Substitutions in a minibinder against a nuclear transport factor 2 family protein

The target is a nuclear transport factor 2 family protein from Bacillaceae.

Target sequence: MSSNKTFFQQFNEAFAKGDINFIIEHVTEDIQWTMVGEPPIKGKVEFSKALETMANGETHELTISNIITDEHTVAVDGIFTMVSQSGDAKRYAFCDVYLLDTLENEKIKQMTSYVITLETNG

Starting binder sequence: GEAEQERELEEALKSDNPVEALKEFIKKYPSPEVVNVIIKVFKRVPIVFSRETEEQIIDVIDEGLKEVVPKEELKALRAALHLLFFFRRLSQ

All structures and binding outcomes described here are computed predictions, with no affinity measurements behind them.

Each mutant is made from and compared with the template, the best design so far, initially the starting binder. The first, F86R/F87L, changes neighbors in binder helix 5: Phe86 rests against target Met35 and Glu38, and Phe87 against target Met35, Met54 and Met82. Given these substitutions, predicted binding drops sharply. The complex cannot be modelled reliably. Removing both rings from a methionine-rich surface probably costs nonpolar contact, although the two effects cannot be separated.

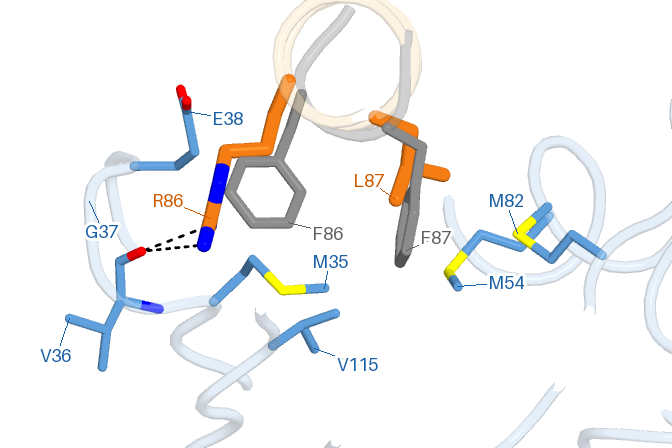
F86R/F87L near target Met35, Glu38, Met54 and Met82, with old side chains in gray, new ones in orange and target residues in blue. Here and below, any dashes link polar atoms that lie close in one sampled model; only those that persist from model to model count as bonds in the text.

L83Y alters a helix 5 leucine that sits among target Trp33, Met35, Ala50 and Met54. With L83Y in place, the binder is predicted to underperform the template by a wide margin. The tyrosine hydrogen-bonds to the target backbone at Trp33, Met35 and Pro39 and reaches Glu38 and Ile41, but leaves Ala50. Binder Lys43 also loses its hydrogen bond to the backbone of target Thr53. The new bonds apparently do not compensate for fitting a large, polar-tipped ring into a leucine-sized site.

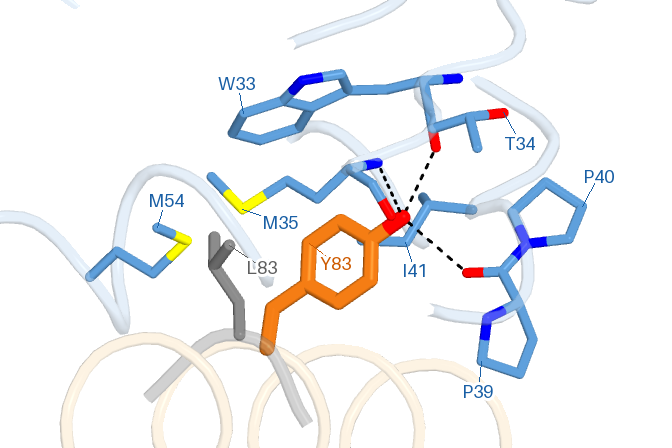
L83Y with target Trp33, Met35, Pro39, Ile41 and Met54.

F86L/F87W replaces the two phenylalanines that share target Met35, shrinking one and enlarging the other. Carrying this pair, the binder is impaired in predicted binding relative to the template. Leu86 still meets target Met35 and Glu38, whereas Trp87 trades target Met35 and Met54 for Phe80 and Tyr92, keeping Met82. Binder Leu90 loses target Tyr92, which suggests crowding by the indole, but the smaller residue at 86 may also contribute.

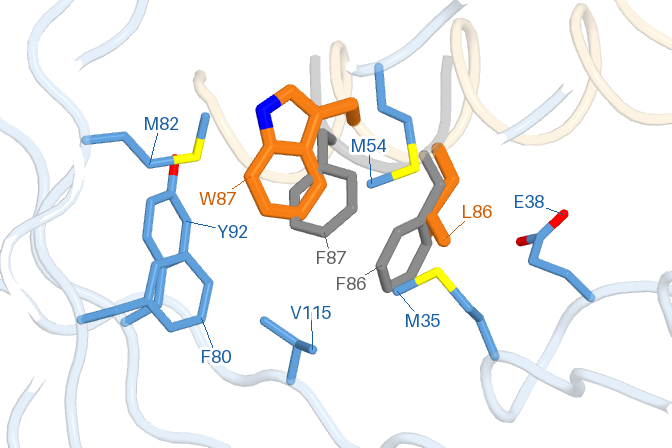
F86L/F87W with target Met35, Glu38, Met54, Phe80, Met82 and Tyr92.

H82F/L90E changes helix 5 at His82, which touches target Pro39, and at Leu90, which lies against target Tyr92 and Val115 and hydrogen-bonds through its backbone to Thr117. The mutant's computed affinity is seemingly far lower than the template's. No dependable binding arrangement emerges. A carboxylate would be costly to bury against those nonpolar strand residues, though H82F cannot be excluded as a cause.

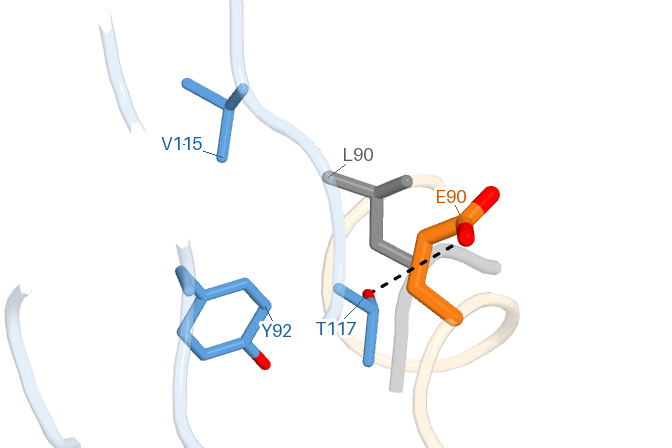
L90E with target Tyr92, Val115 and Thr117.

K75R/L90Y pairs a change at binder Lys75, which lies against target Glu46 from earlier in helix 5, with another replacement of the leucine beside target Tyr92 and Val115. The calculations indicate that the pair strongly disfavors complex formation. The binder's placement is again uncertain. Since arginine preserves the charge at 75, the bulkier tyrosine at 90 is the more natural suspect, but neither substitution is tested alone.

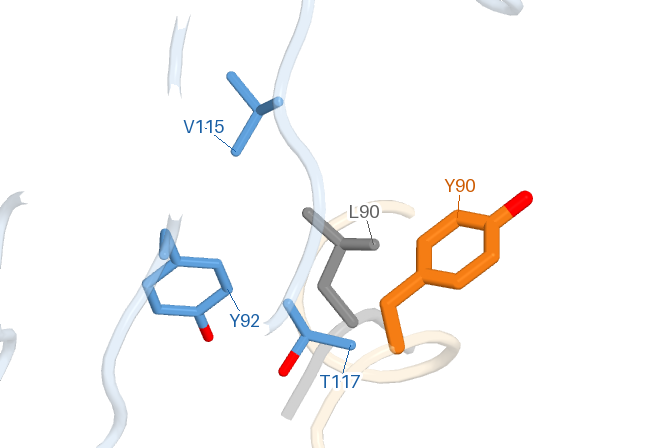
L90Y with target Tyr92, Val115 and Thr117.

R51V/K75E replaces two basic binder residues: Arg51 in helix 4, which forms a salt bridge with target Glu38, and Lys75, next to target Glu46. Relative to the template, the pair is predicted to be detrimental to binding. Val51 makes no lasting contact, and Glu75 puts a negative charge near target Glu46, while binder Glu72 gains contact with target Val45. The lost salt bridge is a plausible cause; the role of the like charges is unresolved.

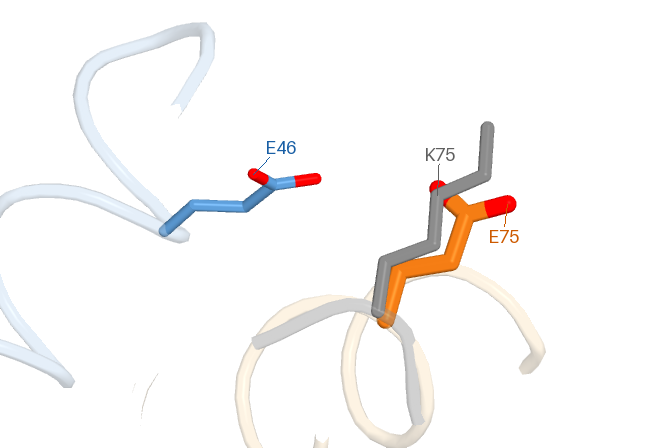
K75E with target Glu46.

F86M changes only the binder ring that covers target Met35 and Glu38. Given this substitution, predicted binding drops. Met86 keeps both partners, but binder Ala76, Leu83 and Leu90 lose their contacts with target Val45, Ala50 and Tyr92, respectively. A flat, rigid ring may seat the whole helix better than a flexible chain does.

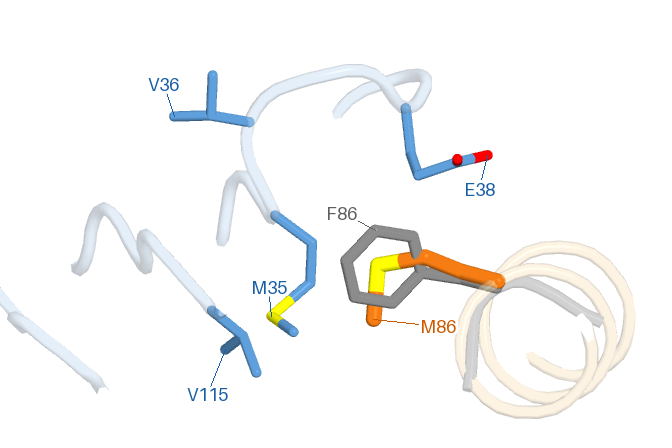
F86M with target Met35, Val36, Glu38 and Val115.

H82R replaces the binder histidine that touches Pro39 in a target loop. With H82R in place, the binder is predicted to outbind the template, and this mutant becomes the new template. Arg82 keeps the proline contact and shows no new one, so the contacts do not explain the gain. A positive charge may suit the neighborhood of target Glu38, although it forms no salt bridge in the model.

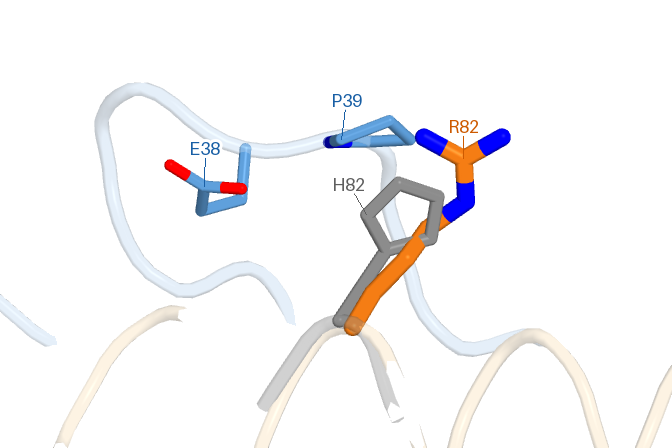
H82R with target Glu38 and Pro39.

R89Q neutralizes an arginine near the end of binder helix 5 that, like binder Arg51, forms a salt bridge with target Glu38. Carrying R89Q, the binder is impaired in predicted binding compared with the H82R template. Gln89 has no stable partner, binder Leu83 loses target Met35, and binder Leu90 loses its backbone hydrogen bond to target Thr117. The salt bridge probably helps hold this end of the helix down.

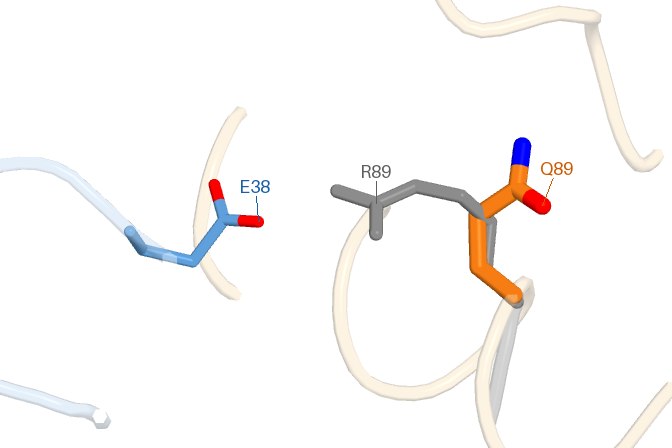
R89Q with target Glu38.

L83F/F87M alters binder Leu83, set among target Trp33, Met35, Ala50 and Met54, and binder Phe87, which in this template touches target Met35, Met54, Phe80 and Met82. The mutant's computed affinity is seemingly lower than the template's. Phe83 keeps the leucine's partners and adds target Ile41, but Met87 retains only target Met82. Binder Ala79 and Ala80 part from target Ile41 and Thr53, and binder Lys43 shifts its hydrogen bond from the backbone of target Thr53 to that of Glu52. Either substitution could be disturbing the fit.

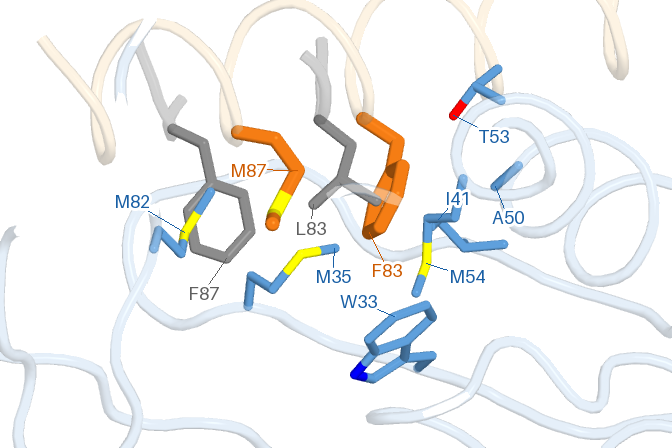
L83F/F87M with target Trp33, Met35, Ile41, Ala50, Met54 and Met82.

L83F alone isolates the change at the leucine surrounded by target Trp33, Met35, Ala50 and Met54. The calculations indicate that it disfavors complex formation. Phe83 holds the same partners, yet the changes at binder Lys43, Ala79 and Ala80 recur, so they do not require F87M. Together with L83Y, this suggests that an aromatic ring is too bulky here and pushes neighboring binder residues out of position.

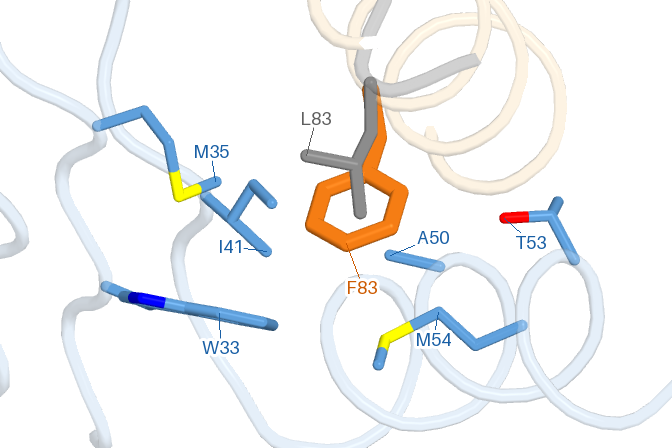
L83F with target Trp33, Met35, Ala50 and Met54.

F87N/R89D replaces the binder ring among the target methionines and the arginine paired with target Glu38. Relative to the template, the pair is predicted to be highly detrimental to binding. The model yields no trustworthy complex. Asparagine offers little nonpolar surface, and aspartate would turn attraction to Glu38 into repulsion, so both may contribute.

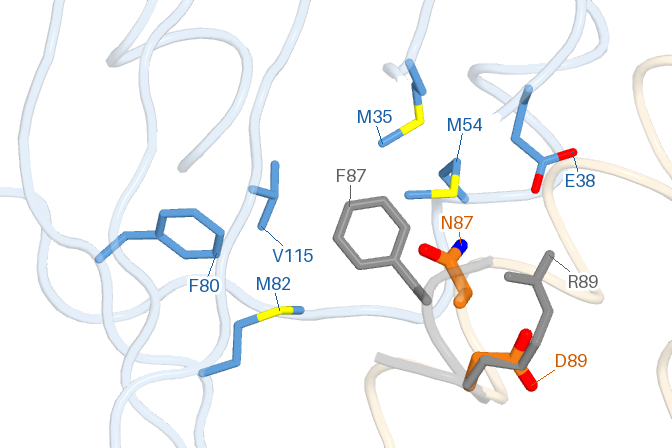
F87N/R89D with target Met35, Glu38, Met54, Phe80 and Met82.

K40R changes a lysine in binder helix 3 that has no persistent contact with the target. Given K40R, predicted binding stays about level, and the template is retained. Arg40 likewise finds no partner, as might be expected of a charge-preserving change outside the interface.

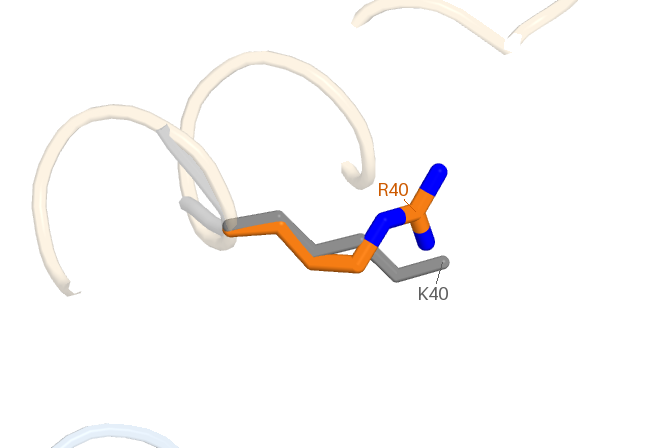
K40R, with no target residue close enough to be drawn.

R88K changes a helix 5 arginine that only grazes target Gln85. With R88K in place, the binder is predicted to roughly match the template, and the substitution is not kept. Lys88 makes no regular contact, and binder Lys43 no longer leans on target Thr53. Both contacts seem to contribute little.

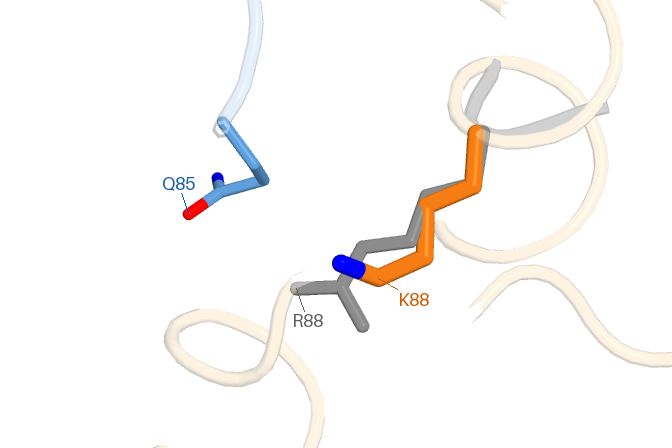
R88K with target Gln85.

K75D/F86Y alters binder Lys75, now only lightly touching target Glu46, and binder Phe86, over target Met35 and Glu38. Carrying the pair, the binder is improved in predicted binding, and both substitutions join H82R in the template. Tyr86 keeps the ring's contacts with no added hydrogen bond. Asp75 sits near the like charge of target Glu46, and binder Glu72 gains contact with target Val45, as it did in R51V/K75E. These contacts do not clearly explain the gain, and neither substitution can take sole credit. The result does suggest that an acid at 75 is tolerable, pointing to R51V as the likelier cause of that earlier loss.

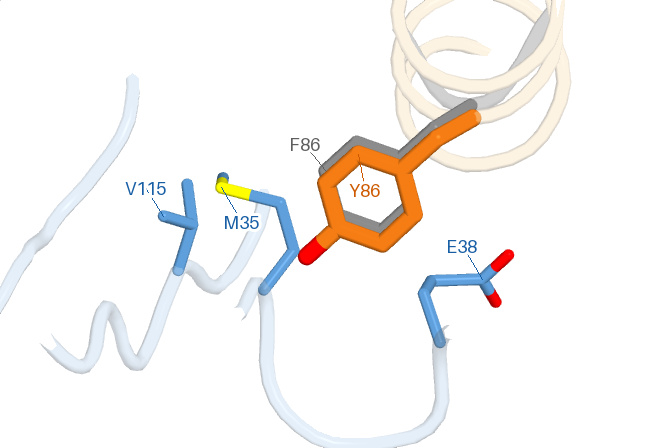
F86Y with target Met35, Glu38 and Val115.

I39A shortens an isoleucine in binder helix 3 that brushes target Lys49 and Thr53. The mutant's computed affinity is seemingly lower than that of the updated template. Ala39 keeps only a faint contact with Lys49. So small a change at the interface hardly explains the loss; the isoleucine may also support the binder's own fold.

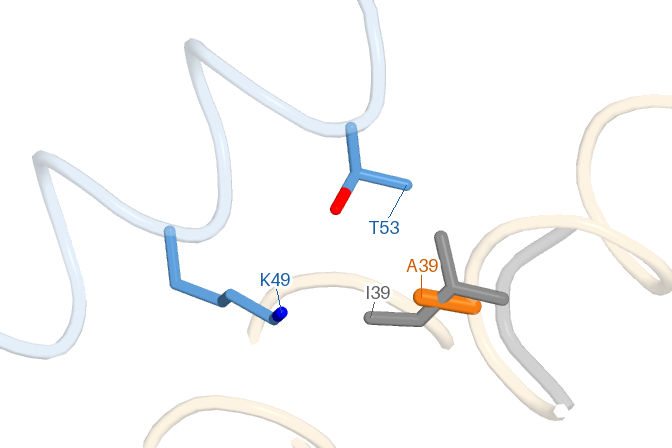
I39A with target Lys49 and Thr53.

R89Q is next applied to the H82R/K75D/F86Y template, where binder Arg89 still pairs with target Glu38. The calculations indicate that it strongly disfavors complex formation, a larger penalty than before. Gln89 again lacks a partner. Binder Arg82 loses target Pro39 and binder Leu84 loses target Met54, although binder Ile39 moves against target Lys49. A loss in both backgrounds supports the inference that this salt bridge anchors the helix.

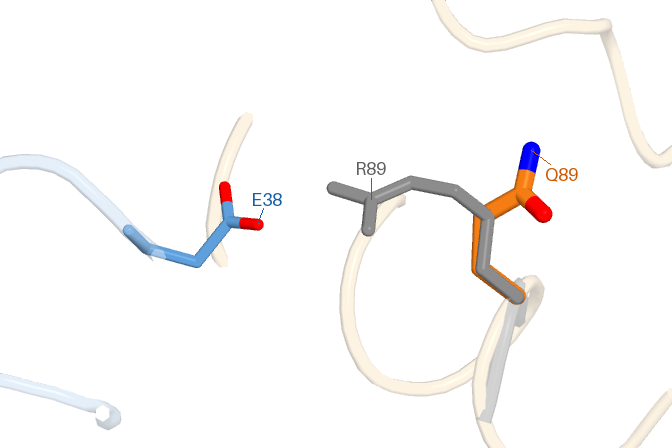
R89Q with target Glu38.

Y86Q exchanges the binder ring over target Met35 and Glu38 for a polar, open chain. Relative to the template, it is predicted to be highly detrimental to binding. Gln86 keeps both partners and adds a hydrogen bond to the backbone of target Val36, but binder Leu84 and Leu90 lose target Met54 and Tyr92, respectively. As with F86M, touching the same residues appears to be no substitute for an aromatic face.

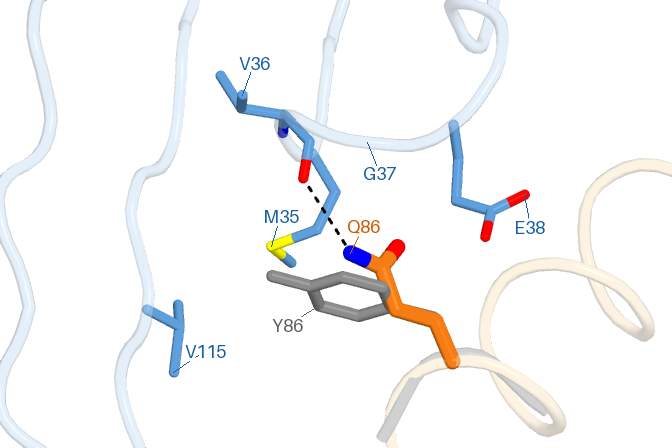
Y86Q with target Met35, Val36 and Glu38.

F87N, now on its own, replaces the binder ring that meets target Met35, Met54 and Met82. Given F87N, predicted binding drops, and the template stands. Asn87 only skims Met54, and binder Leu84 loses that residue too. Binder Gln92 gains a backbone hydrogen bond to target Lys90, which probably cannot offset leaving the methionines uncovered.

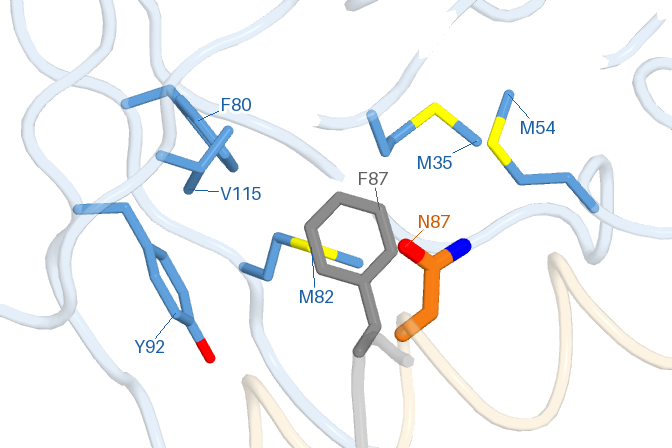
F87N with target Met35, Met54, Phe80 and Met82.

The best design overall is K75D/H82R/F86Y, which is predicted to bind far better than the starting binder and has a confidently modelled interface.

Final binder sequence: GEAEQERELEEALKSDNPVEALKEFIKKYPSPEVVNVIIKVFKRVPIVFSRETEEQIIDVIDEGLKEVVPKEELDALRAALRLLFYFRRLSQ

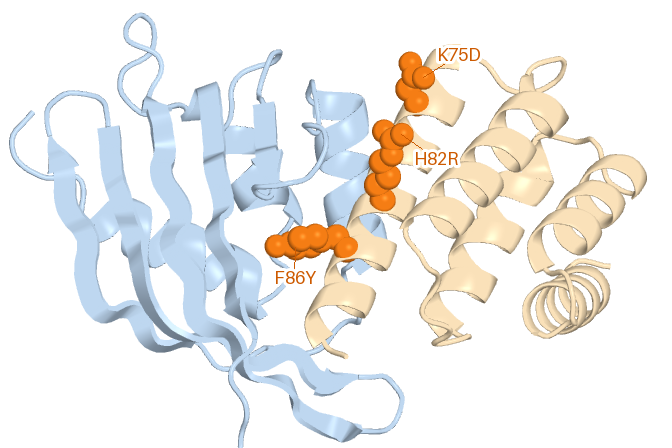
The final complex, with the target in pale blue, the binder in pale orange and the side chains that differ from the start as orange spheres.

The predictions favor a binder that lays helix 5 across the target's nonpolar surface around Trp33, Met35 and Met54. On the binder, they favor leucine at 83, an aromatic ring at 86, with tyrosine in the best design, and phenylalanine at 87. Leucine at 90, against target Tyr92 and Val115, also looks worth keeping, though it is changed only in double mutants. Binder Ala76, Ala79 and Ala80 complete this face but are untested.

Around that core, the predictions favor positive charge near the target's Glu38 and Pro39: arginine at binder positions 89 and 82 and, on weaker evidence, 51. Binder Ile39 is preferred to alanine, positions 40 and 88 accept a swap between lysine and arginine, and 75 accommodates aspartate alongside Tyr86. The changes to avoid are aromatic bulk at 83, loss of the ring at 86 or 87, and removal of the charge at 89. New hydrogen bonds from the core positions do not appear to make up for a poorer nonpolar fit.